Substitutions in a nanobody against a LysR family transcriptional regulator

The nanobody covered a largely helical surface of a LysR family transcriptional regulator from the PVC group, where aromatic and aliphatic side chains lay among charged and polar ones, next to a lysine-rich loop. Every structure and every effect on binding described here was predicted by computation, not measured.

Target sequence: MLQMTTTLSEVKPKCKLWLTSQTRQSPFGDGKWRLLKAIDQTGSLKAATELLGISYRKAWGDLKNVQTLLGADLIEKHRGGKQGGTTCLTPLGKKWLDAYTNFRSDIDTAMTTAYDKHIKELNTN

Starting nanobody: EVQLQASGGGLVQPGGSLRLSCAASGIEVIFYDMSWYRQAPGKQREVVATISIFNSINYQDSVEGRFTISRDMAKNTVYLQMNSLKPEDTAVYFCNAQSDGGGPKDYWGQGTQVTVSS

Here is the predicted structure of the unmutated complex.
Amino acid sequence: MLQMTTTLSEVKPKCKLWLTSQTRQSPFGDGKWRLLKAIDQTGSLKAATELLGISYRKAWGDLKNVQTLLGADLIEKHRGGKQGGTTCLTPLGKKWLDAYTNFRSDIDTAMTTAYDKHIKELNTN
Amino acid sequence: EVQLQASGGGLVQPGGSLRLSCAASGIEVIFYDMSWYRQAPGKQREVVATISIFNSINYQDSVEGRFTISRDMAKNTVYLQMNSLKPEDTAVYFCNAQSDGGGPKDYWGQGTQVTVSS
Repeated sequence: MLQMTTTLSEVKPKCKLWLTSQTRQSPFGDGKWRLLKAIDQTGSLKAATELLGISYRKAWGDLKNVQTLLGADLIEKHRGGKQGGTTCLTPLGKKWLDAYTNFRSDIDTAMTTAYDKHIKELNTN
Repeated sequence: EVQLQASGGGLVQPGGSLRLSCAASGIEVIFYDMSWYRQAPGKQREVVATISIFNSINYQDSVEGRFTISRDMAKNTVYLQMNSLKPEDTAVYFCNAQSDGGGPKDYWGQGTQVTVSS
């Protein structure tokens, strides 16, 4: 008789989310949210990519693509003199960051509620 | 090297308050789901409070209304403010960081003892 050592008593729900368009392109999702958050934190695209462990070229391409899909910039660069350049979020970029954060927070709440209602009761001693 | 250092425990009378701190290094707490767990002698470790990277907060029913989890980005620290403490809150408290990106890696801090006794 096989022994099963796995229990469901401490299982928690998790998810990944992204928005899609009619062309099935994703203008925004968890990944781009993370990138904008890291740019906002560090003030630099390069530092943000190092923090997230992703390539600079991929990050730049992702940002270019989403800004094209939205028809507006989410970041802006300041050309630095002696201090070097910086990258920051535009007001729209900050709005997207904040809105997506709140969206995902509401989803986390709903996910926990749904898990408690439909799945949690399957846990047994 | 990821390190989570939990501190701020101690002995307190019922009805008292304590503030636990979890100072992180090697990660930025804003990119992790941060949790406080506790373990009383002879009992299984249980989750007490969680704050997600999206700022969604969840509490165990027995502490809701009395405990508050929060983050300080400037200090890279997570807190647990514990008010109206009861003897049943006596436990070792641990902080935990979970990756939100689906990675398997959990990081655990060393515990800090909280004792609530008359």

Numbering ran sequentially along each chain, without an antibody scheme. In the starting nanobody, the first reference, CDR1 residues E28, I30 and F31 covered the target around K37 and L51. In CDR2, I53 and F54 rested on target W33, and S52 hydrogen-bonded to target D108. CDR3 reached target K14 and R34.

Candidate 1, D33E/D100V, was predicted to be deleterious. Binder D33 had grazed target K14, and D100 had formed a salt bridge with target R34. The variant could not be placed reliably. Removing an acid from this basic region may have contributed, but the two substitutions were not separated.

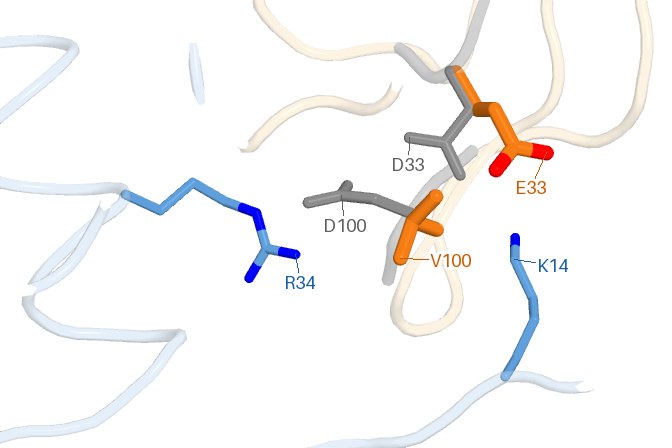
D100V and D33E overlaid on the reference pose near target K14 and R34, with old side chains gray, new ones orange and target residues blue. These views use one predicted model apiece and draw its polar contacts as dashes; the text follows the consensus of the predictions, so the two can differ.

Candidate 2 carried F31Y alone, and predicted affinity decreased sharply. Binder F31 had nestled among target R34, K37, A38, L51 and L52, whereas the tyrosine variant had no dependable pose. Tyrosine adds only a hydroxyl, so the site probably lacked room or a hydrogen-bond partner for it.

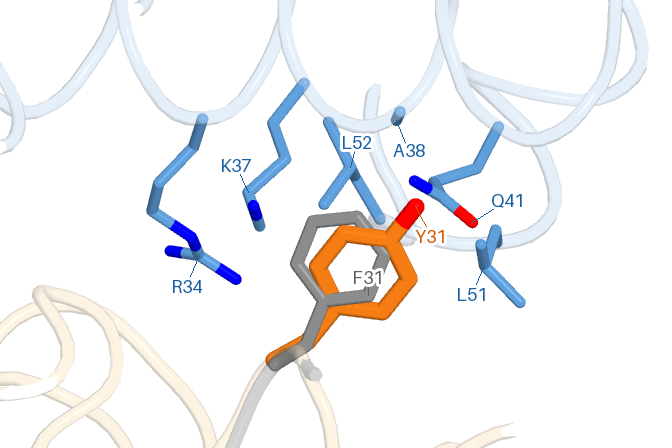
F31Y among target R34, K37, A38, Q41, L51 and L52.

Candidate 3, I30N, gave a predicted gain. The isoleucine had simply leaned against target K37 and Q41. Asparagine kept the K37 contact and added a backbone hydrogen bond with K37 and a hydrogen bond to Q41, suggesting that a small amide suited these polar neighbours better. This became the reference.

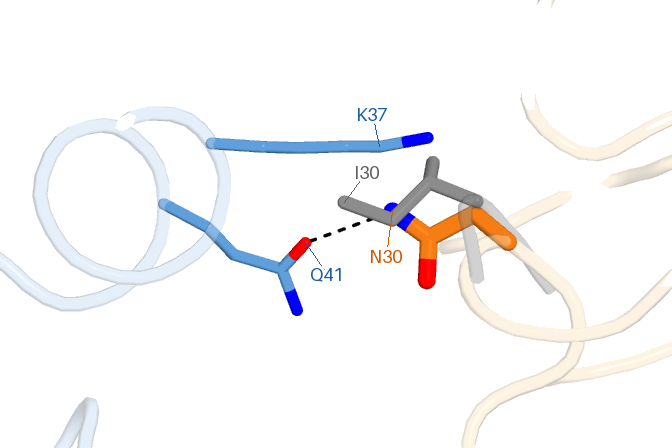
I30N beside target K37 and Q41.

Candidate 4, E28V/D33Q/F54N, brought a large predicted loss. In the reference, binder E28 touched target L51, D33 now formed a salt bridge with target K14, and F54 lay against target W33 and R104. No trustworthy pose emerged, and losing either the charge pair or the ring could have been responsible.

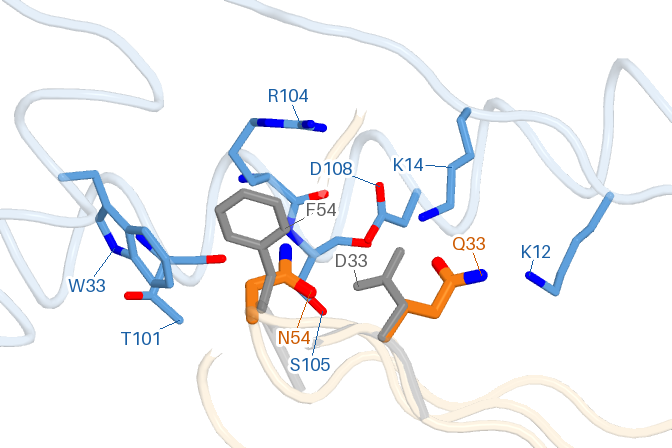
F54N and D33Q overlaid on the reference pose, with target K14, W33 and R104.

For candidate 5, F54V/N58I, predicted affinity was much lower. Both sites were in CDR2, where N58 had only brushed target T112. The new contacts were uncertain, but valine was plausibly too short to span target W33 and R104 as phenylalanine had.

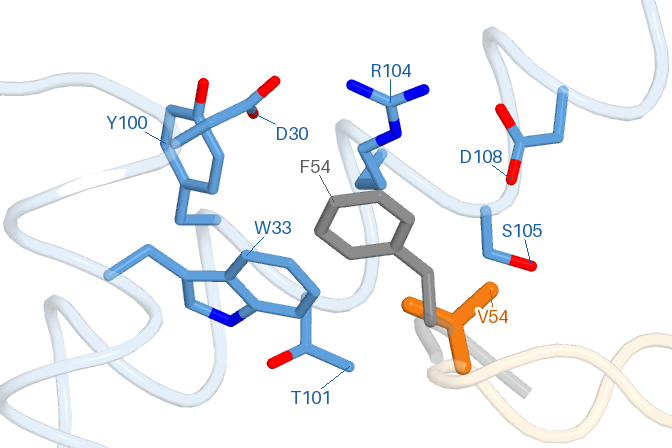
F54V facing target W33, Y100, R104 and S105.

Candidate 6, N30R/S35R/S99H, had a strongly negative predicted effect. It replaced the asparagine bonded to target K37 and Q41, a serine near target K12, and a serine with a backbone hydrogen bond to target K14. Its placement was unresolved, though added arginines might have been repelled by these lysines.

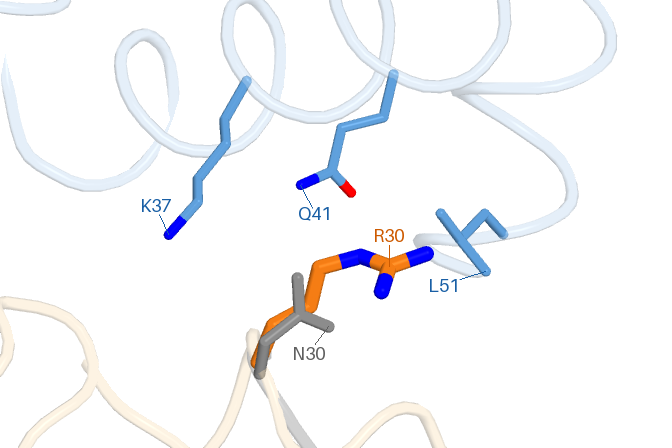
N30R near target K37, Q41 and L51.

Candidate 7, N30E/N55T/N58T, was predicted to be strongly deleterious. Binder N55 had made only glancing contact with target T101 and S105, as had N58 with target T112. Disturbing the hydrogen bonds of binder N30 therefore seemed the likelier cause, although there was no reliable pose to check.

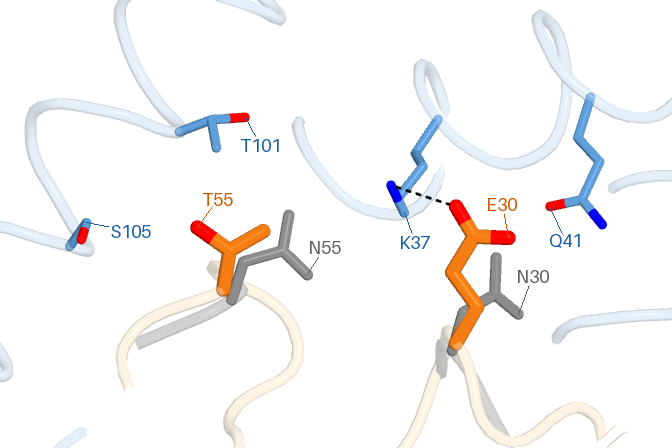
N30E and N55T with target K37, Q41, T101 and S105.

With S35G/F54V, candidate 8, predicted affinity decreased steeply. Binder S35 had scarcely reached target K12, and the variant found no clear position. The recurrence of F54V pointed to lost ring contact with target W33 and R104, though glycine could also have loosened the nanobody's fold.

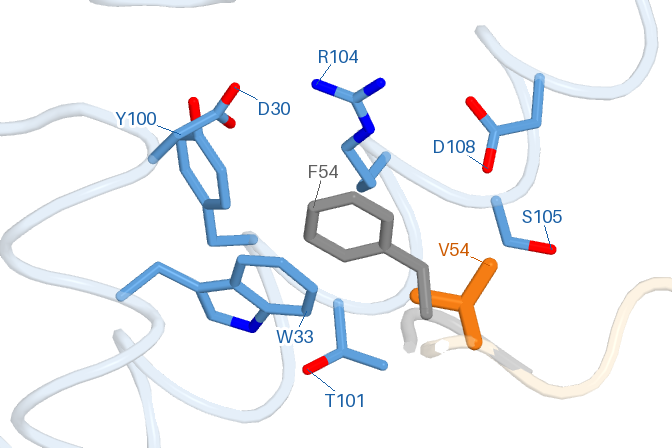
F54V with target W33, R104 and surrounding residues.

Candidate 9, I53V/F54I/G101W, produced a large predicted loss. Binder I53 and F54 had shared target W33, while G101 in CDR3 skimmed target K16. The new interface could not be defined. Removing the ring at 54 and forcing bulk into CDR3 were both possible causes.

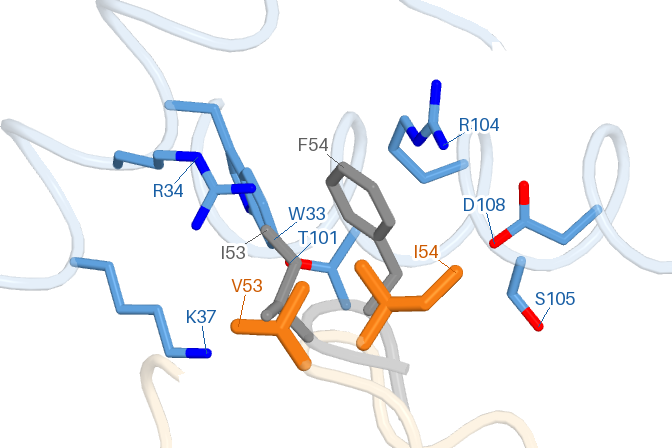
F54I and I53V around target W33, K37 and R104.

In candidate 10, D33P/F54W, the predicted effect was negative. Proline removed the acid paired with target K14, and tryptophan enlarged the ring facing target W33 and R104. The pose was uncertain. The loss was milder than in the earlier candidates that replaced F54, perhaps because an aromatic ring remained, but the accompanying substitutions differed.

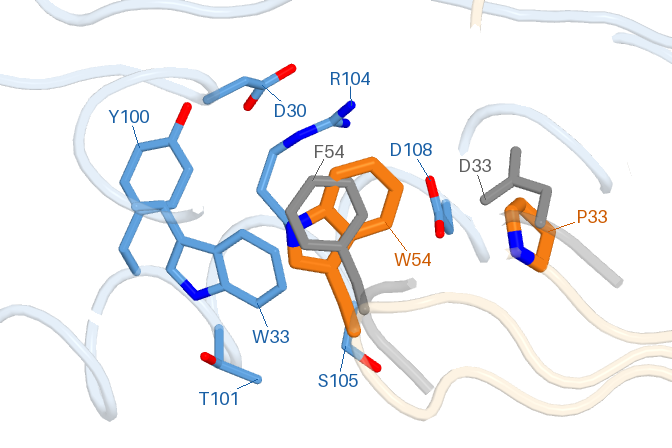
F54W and D33P, with target W33, Y100 and R104.

Candidate 11, N30S/F54L/D100W, had far lower predicted affinity. The binder gave up the amide beside target Q41, the ring on target W33 and the acid paired with target R34 all at once. Without a credible pose, the loss could not be apportioned.

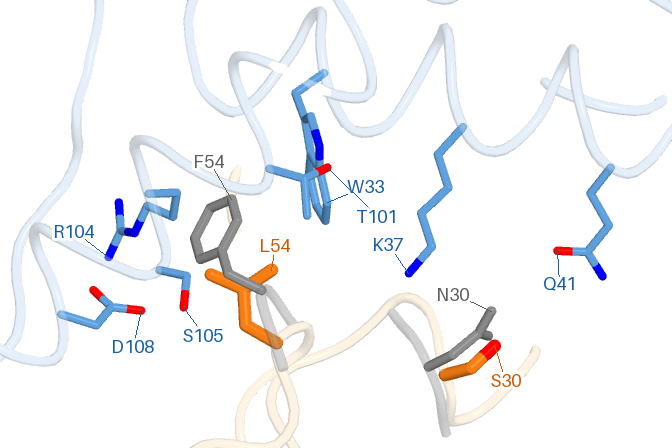
F54L and N30S with target W33, K37, Q41 and R104.

Candidate 12, N55V/Q98E, was predicted to be deleterious. Binder N55 had sat at the fringe of target T101 and S105, and Q98 in CDR3 had hydrogen-bonded to target K12. An acid beside lysine seemed chemically reasonable, and with the variant's pose undetermined, the contacts did not explain the result.

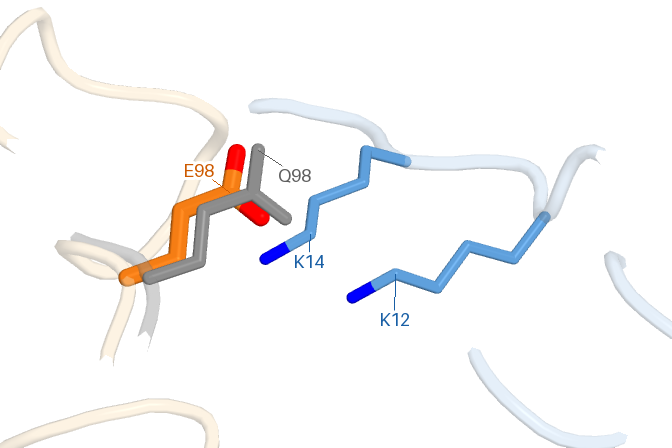
Q98E beside target K12 and K14.

For candidate 13, S56A/D106N, predicted affinity increased. In CDR2, A56 stayed against target S105 and D108 but lacked the serine's hydrogen bond to D108. Binder position 106, in CDR3, had no lasting target contact before or after. The bonds from binder S99 to target K14 and from binder D100 to target R34 also disappeared, so the contacts did not account for the gain. Both substitutions entered the reference.

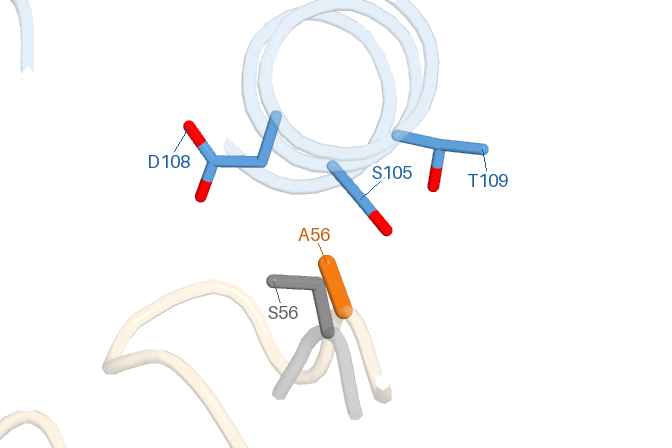
S56A next to target S105, D108 and T109.

Candidate 14, N58S/Q98E/G102P, was predicted to be beneficial. Binder Q98 had by now only grazed target K12 and K14, whereas E98 formed salt bridges with both. P102 met target I54, where glycine had made no steady contact, and S58 eased away from target T112. Framework D61 also gained a salt bridge with target K120. Charge pairing and a stiffer CDR3 may both have helped, although candidate 12 showed that Q98E did not guarantee a gain. All three substitutions were carried forward.

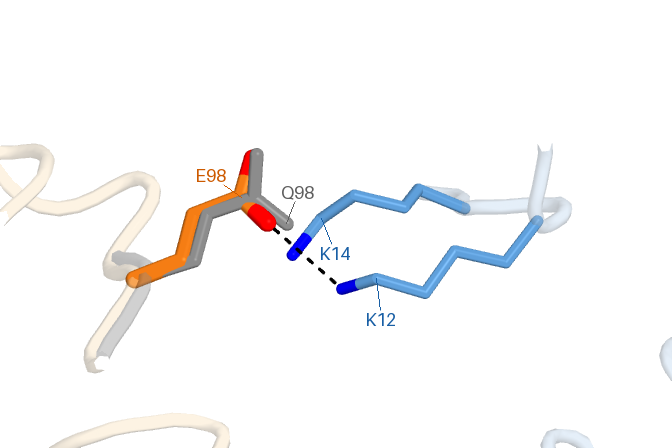
Q98E with target K12 and K14.

Candidate 15, F31H/I53L/F54D, gave a large predicted loss. Binder F31 had lain among target K37, A38, L51 and L52, I53 on target W33, and F54 across target W33, Y100, R104 and S105. No convincing pose remained, probably because both phenylalanine sites received more polar side chains.

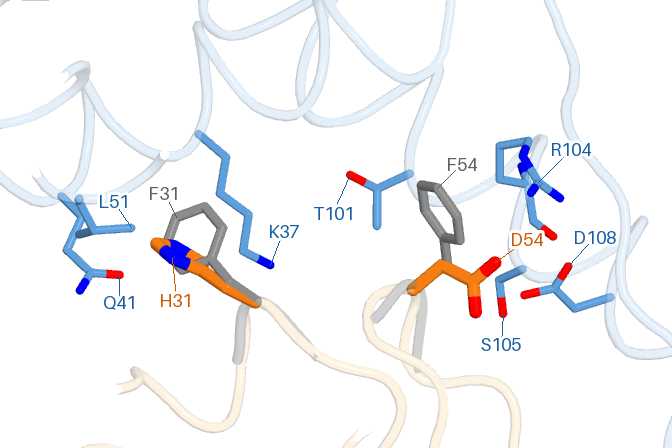
F54D and F31H overlaid on the reference pose, with target K37, L51, R104 and S105.

The predicted effect of candidate 16, S35Q/F54K, was strongly negative. Glutamine added bulk near target K12, and lysine replaced the ring on target W33 with a positive charge near target R104. The latter seemed a poor match, though the new arrangement could not be established.

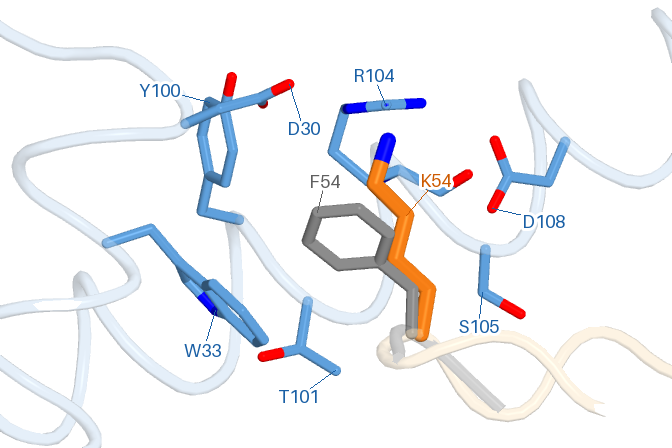
F54K overlaid on the reference pose, facing target W33, Y100 and R104.

Candidate 17, D33Y/G101D/G103F, had much lower predicted affinity. Y33 only brushed target K14, where aspartate had formed a salt bridge, and neither new CDR3 side chain held a target contact. Binder F54 lost target Y100, D61 lost its bridge to target K120, and E98 no longer rested against target K14. Bonds from binder I53, S99 and D100 to target K37, K14 and R34, respectively, returned but apparently did not compensate. The missing acid at 33 or the loss of flexible glycines could have been responsible.

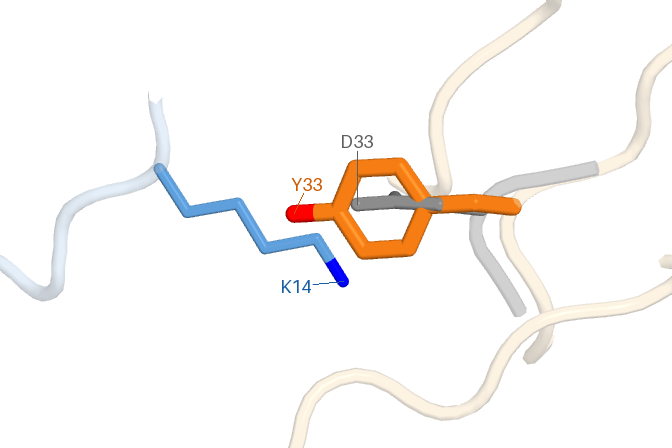
D33Y beside target K14.

Candidate 18, E28Y/S35T/I53V, yielded a predicted gain. Y28 kept the contact with target L51 but lost a hydrogen bond that glutamate had made to target Q41, and T35 remained marginal to target K12. V53 stayed on target W33 and regained the backbone hydrogen bond with target K37, perhaps because a smaller side chain let CDR2 settle closer. No substitution was isolated, and all three were kept.

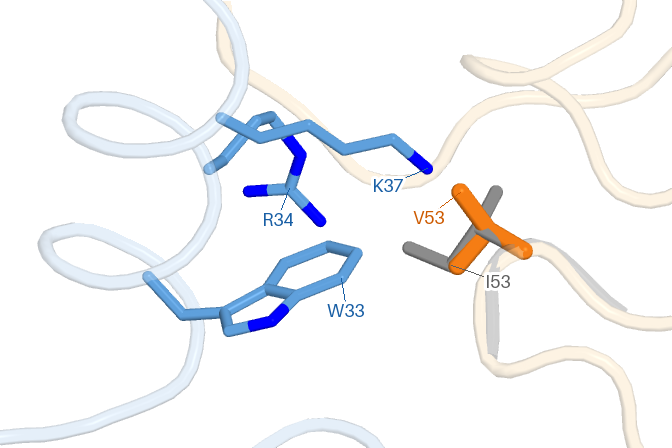
I53V with target W33, R34 and K37.

Candidate 18 was the best design overall, with far higher predicted affinity than the start. It carried E28Y/I30N/S35T/I53V/S56A/N58S/Q98E/G102P/D106N.

Final nanobody: EVQLQASGGGLVQPGGSLRLSCAASGIYVNFYDMTWYRQAPGKQREVVATISVFNAISYQDSVEGRFTISRDMAKNTVYLQMNSLKPEDTAVYFCNAESDGPGPKNYWGQGTQVTVSS

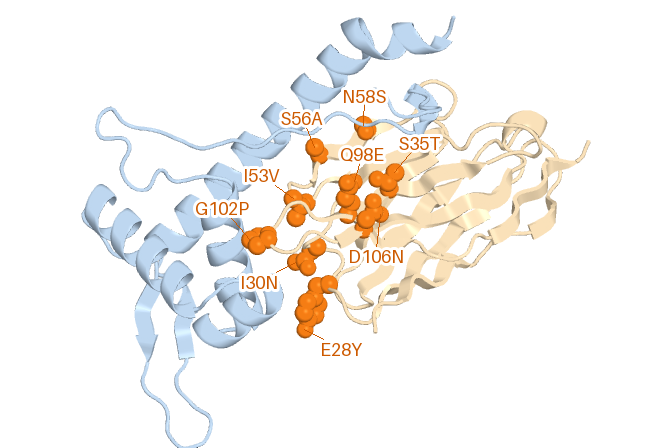
The whole final complex, with the target pale blue, the binder pale orange and side chains that differ from the start as orange spheres.

In this confidently modelled interface, binder D33, E98 and D100 all formed salt bridges with target K14, and E98 also paired with target K12. Framework residues Y37 and Q44 to V47 lay along target T7, S9, E10 and K12, including a salt bridge from binder R45 to target E10. Binder D61 ended close to the like charge of target D116.

The predictions favored a binder anchored by phenylalanines at 31 and 54, the first beside target A38, L51 and L52 and the second across target W33 and R104. They favored a hydrogen-bonding asparagine at 30, the only gain traced to a single substitution, and acids at 33, 98 and 100 facing the target's lysine-rich loop. Compact nonpolar residues at 53 and 56, tyrosine at 28 and proline at 102 were supported only in combinations, as were the acids. The predictions argued most directly against tyrosine at 31. They also disfavored every candidate that replaced F54, N30, D33 or D100, including those that added arginine or lysine near the target's basic residues, although each of these carried other substitutions too.